# Changing a minibinder against a DUF2132 domain, side chain by side chain

A patch that mixes aromatic rings with positive charge asks two things of a binder. The rings need nonpolar cover, while the charged and polar groups beside them need either water or a partner that can replace it. Our target, a DUF2132 domain-containing protein from Pseudomonadota, offers such a site: a tryptophan, a phenylalanine and two arginines on a largely helical surface.

Target sequence: MSAPQPKNPTHGVTLEQMLNQLVGHYGWPELGRRIQIRCFNHDPSVKSSLAFLRRTPWARQQVEDLFVALKTRPQTPAGSGVDSRPRLFAKKSS

Starting minibinder, 94 residues long: SPLTYKQLQSVLDSIDSILSEIYKKASKSLKKKVKKAKKAIKKVKKREPINRKYALNLLFLLKSIEKDVKDAEDKFILTNLIDVFENNAFRFAN

Structure prediction before any mutation:
């Protein structure tokens, strides 16, 4: 393999660490849009969200899946003010 | 993205789990409500598509239980699960 990366990026990473990294990367509003649960959208905090996630395997799985997506294919929304769709060969107003 | 039917089944399992924790701490009257709600969960899980009347009955029972839960963390978790159920179950019901 020409690029070193973990086989499972959740290995050795606690749920709290995953959540902290997701919040740091996306912020609460974007995280709440990507994972639509009440505790991410109403007075969100790491502490309250962990209490919910520890008891709800389906919600925890969504957090883990998003964390894996971030770690294996990070898509930084660095483009500003432009449509991210590729331009076609044809003239724009087509 | 909206929940799938499989994810909704996992939500019902999480509700059943938090109801078991609530039961351990509950008064005699709240224990009766929890038993009714667990039976209602079984009825909702019985078929696809979900029986709308059974889903409404489950929702009513869960909201009644929520009002009586004294443990703040249990109440928070149940509140979040009720929200997910209410917002998603009826897409799968007839």

All the structures and shifts in binding described here come from computation, and none has been measured.

At the start, binder residues L3, S10, V11 and V84 gather around the target's W58, and S14 forms a hydrogen bond to it. Along binder helix 4, I77, N80 and L81 cover the target's F52, while D74 forms a salt bridge with the target's R55. Each mutant is made from the best design so far and compared with it, and its changes carry forward only if it comes out ahead.

## V11→M/S14→L

The V11→M/S14→L mutation is predicted to compromise affinity for the target. Both positions lie on binder helix 1, where V11 rests against the target's W58 and S14 hydrogen-bonds to it. Leucine cannot make that bond, and two larger side chains may crowd the ring. The mutant has no reliable modelled placement, however, and neither change can be singled out.

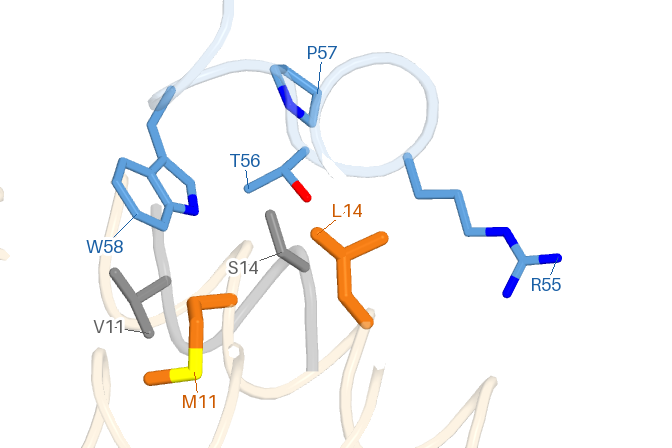
V11→M and S14→L near target R55, T56, P57 and W58, with old side chains in gray, new ones in orange and target residues in blue. In every panel, a dashed line is a polar contact in that particular model; the description keeps to bonds found in a majority of the models.

## S14→R/L81→F

In the prediction, S14→R/L81→F appears highly detrimental to binding. The small serine beside the target's W58 becomes a long cation, and L81, which sits against target F52 and T56 from helix 4, becomes a rigid ring. No dependable complex emerges. Extra bulk and positive charge near the target's R55 are both plausible causes.

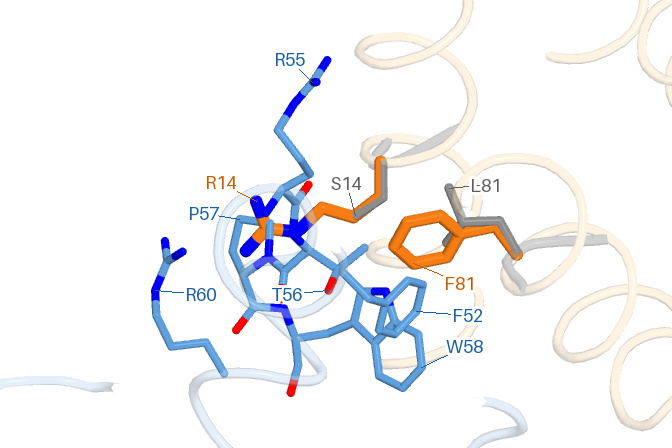
S14→R and L81→F, with the mutant laid onto the earlier design's pose, near target F52, R55, T56, P57, W58 and R60.

## F76→D

F76→D seems to hurt predicted binding. On binder helix 4, the phenylalanine covers the target's C39 and S48. Aspartate offers much less surface and is costly to remove from water, so it probably makes a poor lid for this patch, although the mutant's position is too uncertain to show its contacts.

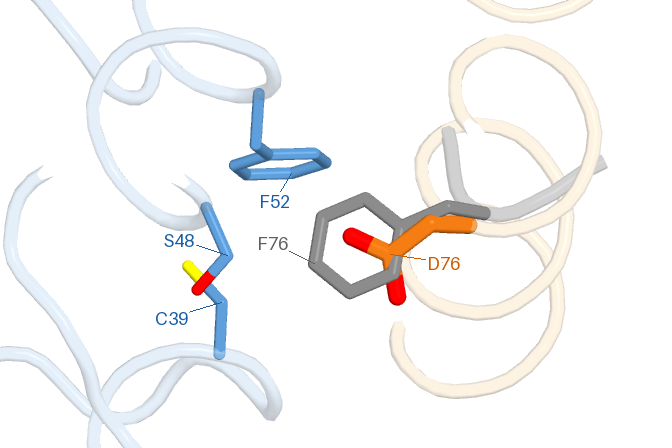
F76→D beside target C39, S48 and F52.

## S10→D/S17→K

The model says S10→D/S17→K strengthens the interface with the target. On helix 1, D10 leans on the target's W58 as the serine did, and position 17 has no consistent target contact before or after. Elsewhere, binder V84 gains contact with target I37, while binder E73, N80 and L81 lose their packing against target A51, R38 and T56, respectively.

These contacts do not readily explain the gain. An acid may suit the positively charged site, but the two changes are not tested separately. Both carry forward in the new best design so far.

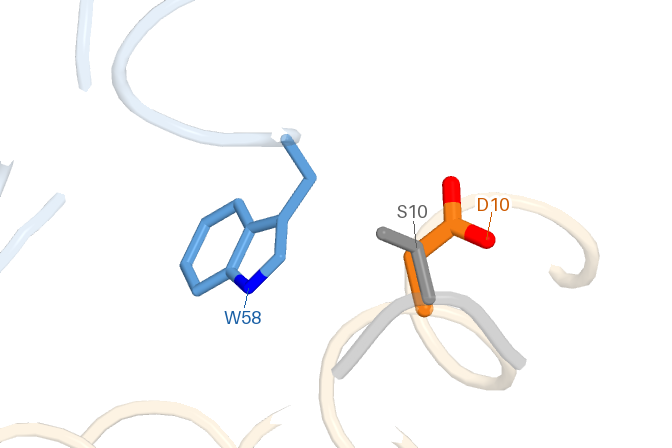
S10→D beside target W58.

## D74→E/N80→I

D74→E/N80→I is computed to be strongly affinity-reducing. Two polar links from helix 4 disappear. E74 keeps the charge of aspartate but not its salt bridge to the target's R55, and I80 lies against target C39 and F52 without asparagine's hydrogen bond to the C39 backbone. Binder E21 picks up a salt bridge to R55, apparently too little to compensate. Either lost link could be responsible.

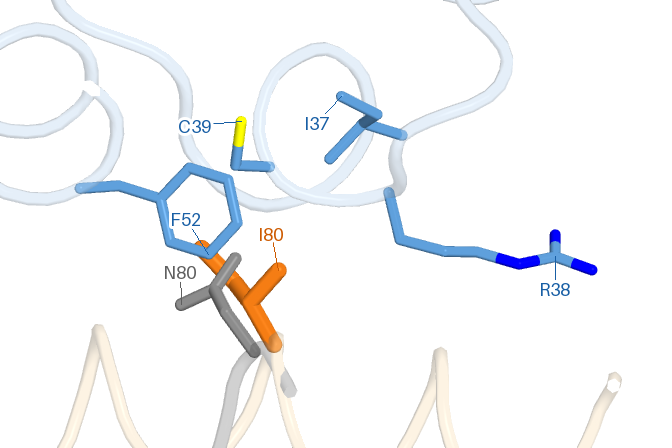
N80→I among target I37, R38, C39 and F52.

## S14→D

The S14→D mutation greatly boosts predicted affinity for the target. Where serine hydrogen-bonds to the target's W58, aspartate bonds to that residue's backbone and nestles against both T56 and W58. A short carboxylate is a good acceptor for an exposed backbone NH, which may explain the fit.

Other binder residues engage too. K17 now hydrogen-bonds to the target's R55 backbone, L3 meets W58 and L81 regains T56, though V84 leaves I37. D14 joins D10 and K17 in the best design so far.

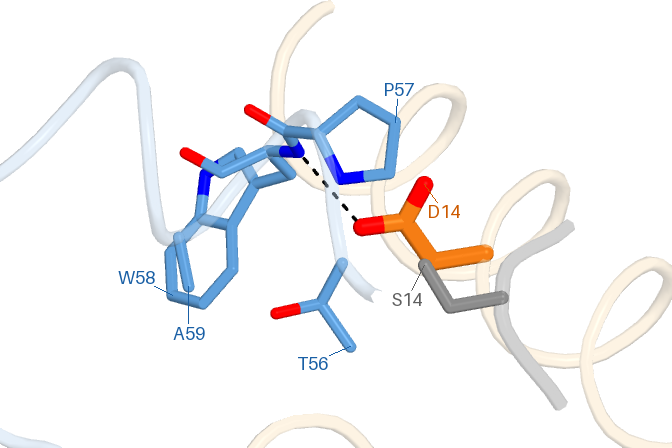
S14→D beside target T56, P57, W58 and A59.

## D74→G/F76→M

D74→G/F76→M seems to hurt modelled binding badly. Glycine gives up the salt bridge to the target's R55 and may loosen helix 4. Methionine only grazes target S48, A51 and F52, whereas phenylalanine sits against C39 and S48. On helix 1, D14 and K17 also lose their bonds to the target backbone, suggesting that the disturbance spreads across the interface.

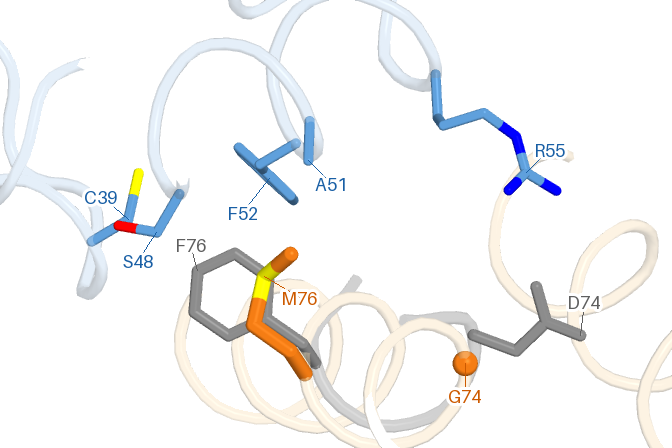
D74→G and F76→M near target C39, S48, A51, F52 and R55.

## E21→K

E21→K appears severely detrimental to computed binding. In the best design so far, E21 reaches from helix 1 to form a salt bridge with the target's R55. Lysine reverses the charge, probably turning attraction into repulsion, though no trustworthy arrangement of the two proteins is available to confirm this.

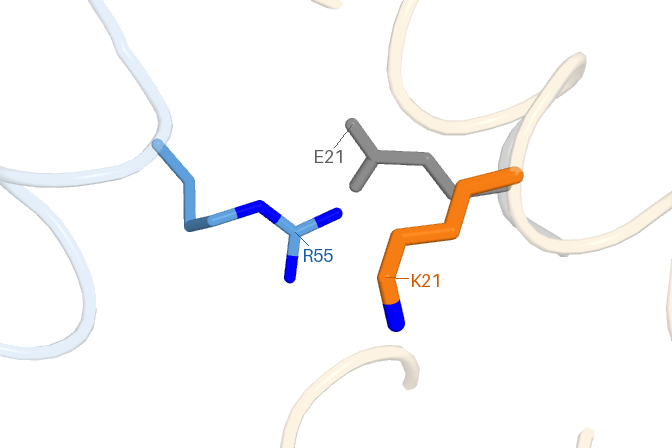
E21→K beside target R55.

## Q7→N

According to the model, Q7→N weakens the interface with the target. The helix 1 glutamine only brushes target W58 and Q62, and asparagine, the same amide on a shorter stalk, does likewise. The contacts leave this loss unexplained.

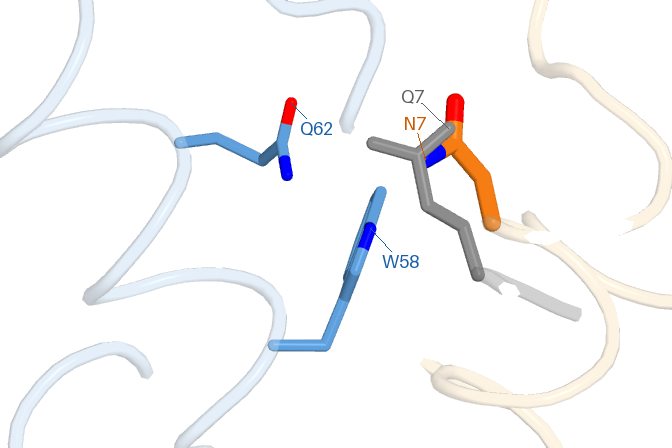
Q7→N near target W58 and Q62.

## E73→N/F76→M

The prediction marks E73→N/F76→M as sharply affinity-reducing. Before the changes, binder E73 pairs with the target's R55, and F76 covers target C39 and S48. The mutant cannot be placed with confidence. It removes both a charge and a flat ring from helix 4, and either could matter.

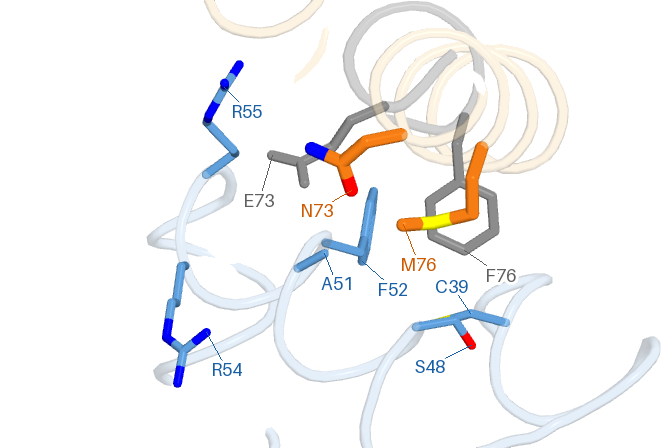
E73→N and F76→M near target C39, S48, A51, F52, R54 and R55.

## D14→E/E21→D

The D14→E/E21→D mutation is expected to compromise affinity severely. Both helix 1 acids keep their charge and alter only their reach. D21 still pairs with the target's R55, but E14 rests on target P57, giving up the contacts with T56 and W58. The links from binder K17 and D74 to R55 vanish as well. This hints that length matters at position 14, although the paired changes prevent a firm assignment.

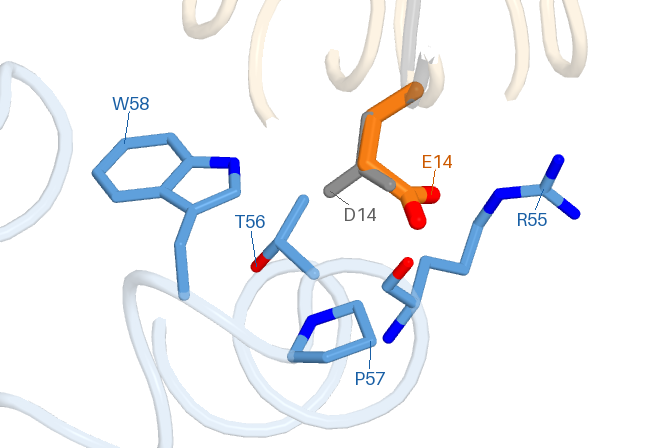
D14→E, with the old binder laid onto the new pose, near target R55, T56, P57 and W58.

## E73→N

On its own, E73→N appears very detrimental to predicted binding. The salt bridge from helix 4 to the target's R55 dwindles to a glancing contact, and binder K17 loses its bond to the R55 backbone, although F76 gains contact with target F52. A shorter, neutral amide seems unable to replace this acid, even with binder E21 and D74 still present.

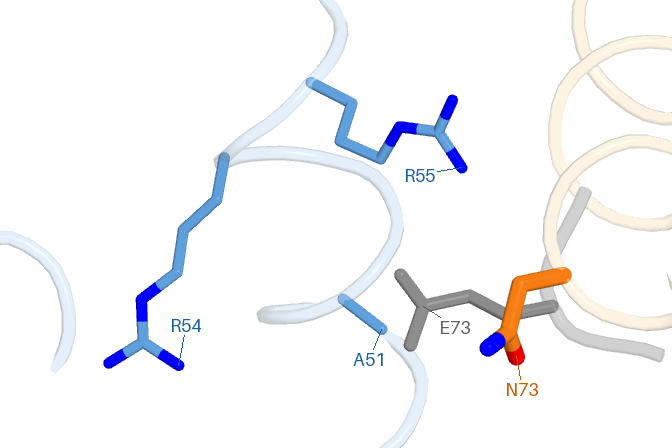
E73→N beside target A51, R54 and R55.

## D10→Y/I77→L

D10→Y/I77→L seems, in the model, to hurt binding a great deal. Both positions keep their partners: Y10 lies against the target's W58, and L77 against target F52 and R55. The losses are elsewhere in the binder. D14 shifts its hydrogen bond from the W58 backbone to the side chain, and K17 and E73 lose their links to R55. The new shapes may nudge these polar groups out of alignment.

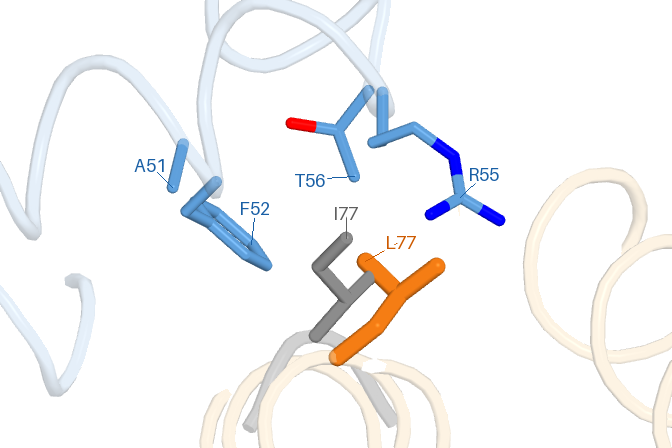
I77→L among target A51, F52, R55 and T56.

## N80→Y

The model says N80→Y greatly weakens the interface with the target. This helix 4 asparagine fits against target C39 and F52 while hydrogen-bonding to the C39 backbone. The mutant yields no convincing bound structure. Tyrosine is probably too large for the space and, like isoleucine earlier, cannot reproduce the amide's bond.

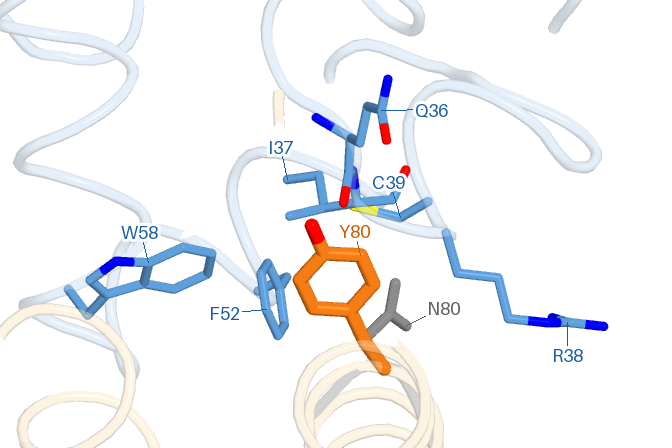
N80→Y, with the mutant laid onto the earlier design's pose, among target Q36, I37, R38, C39, F52 and W58.

## E21→I/L81→Y

E21→I/L81→Y is predicted to be heavily affinity-reducing. Isoleucine cannot form E21's salt bridge with the target's R55, and tyrosine puts a large ring where leucine meets target F52 and T56. The new contacts cannot be read reliably. Like phenylalanine earlier, tyrosine at binder position 81 comes with a second change, so crowding there remains only a suspicion.

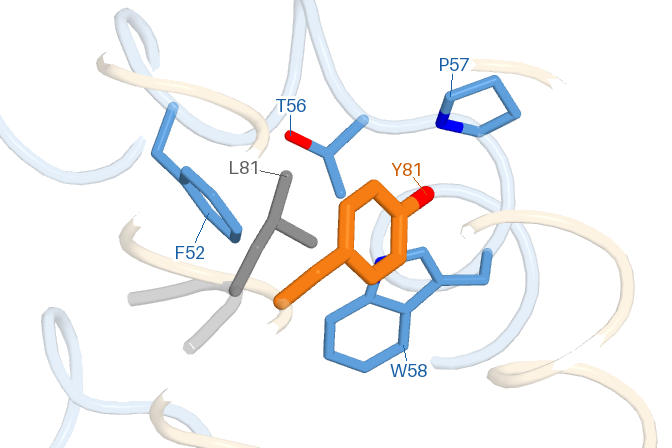
L81→Y near target F52, T56, P57 and W58.

## D14→V

The D14→V mutation deeply compromises computed affinity for the target. Valine's side chain cannot accept a hydrogen bond from the target's W58 backbone, and it merely skims R55, T56 and P57. Binder D10, K17 and L81 lose contacts too, which supports the idea that aspartate holds this part of the interface in register.

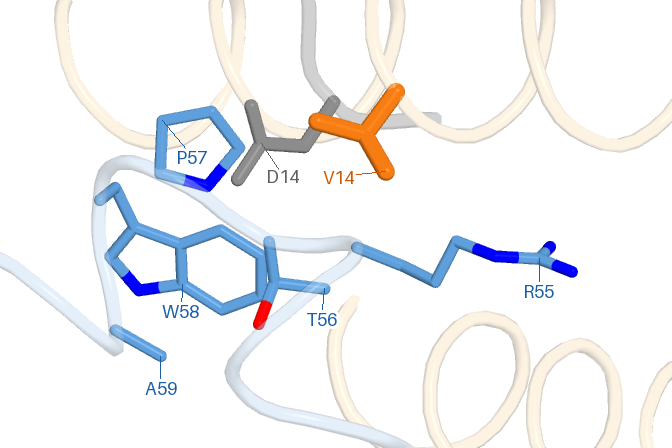
D14→V near target R55, T56, P57, W58 and A59.

## V34→I

V34→I appears inconsequential for predicted binding. The position is on binder helix 2, and neither of these similar nonpolar side chains makes lasting contact with the target. Binder K17 gains a contact with target P57 without evident benefit, and the change is not kept.

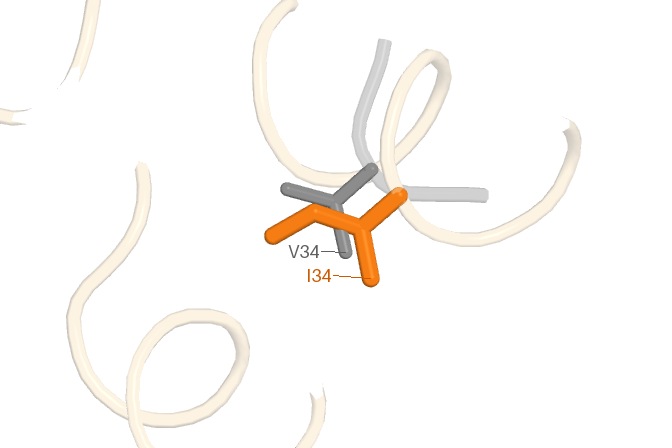
V34→I, with no target residue close enough to be drawn.

## Q7→R

Q7→R is modelled as strongly affinity-reducing. Glutamine's light contacts with target W58 and Q62 give way to equally faint ones with Q62 and D65. Further along helix 1, D14 trades its bond to the W58 backbone for one to the side chain, and K17 releases the target's R55 backbone. Those indirect losses may matter more than anything the arginine touches.

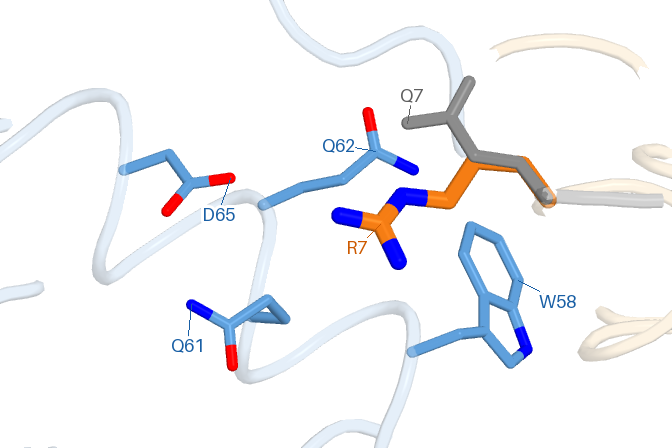
Q7→R near target W58, Q61, Q62 and D65.

## The final design: S10→D/S14→D/S17→K

The best design overall carries three changes, all on helix 1. It is predicted to bind far better than the starting design, and its interface is modelled with confidence.

Final sequence: SPLTYKQLQDVLDDIDKILSEIYKKASKSLKKKVKKAKKAIKKVKKREPINRKYALNLLFLLKSIEKDVKDAEDKFILTNLIDVFENNAFRFAN

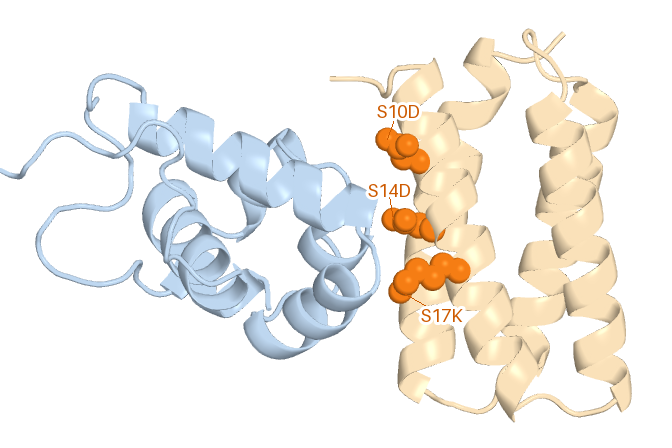
The whole final complex, with the target in pale blue, the binder in pale orange and the side chains from S10→D, S14→D and S17→K as orange spheres.

## What this target wants from a binder

The predictions favor aspartate at binder position 14, where it bonds to the target's W58 backbone. It clearly outperforms serine and valine, and mutants carrying leucine, arginine or glutamate there alongside another change also fall behind. D10 and K17 help as a pair, and K17's bond to the target's R55 backbone is missing from many poorer mutants.

Around the target's R55, the predictions favor acids at binder positions 21, 73 and 74. Single changes support E21 and E73, while the case for D74 rests on paired ones. Near the target's C39, they favor the ring of F76 and the compact, hydrogen-bonding amide of N80. Nonpolar binder residues complete the modelled interface, with I77 and L81 on target F52 and L3, V11 and V84 on target W58, although their individual contributions are untested.

The changes to avoid, by these predictions, are those that neutralize or reverse the acids around the target's R55, swap a backbone-bonding side chain for a nonpolar one, or add bulk in the closely packed center. Even the lightly engaged Q7 of the binder fares better than either replacement. Similar chemistry is no guarantee at this site, where a side chain seems to need the right length and shape as well.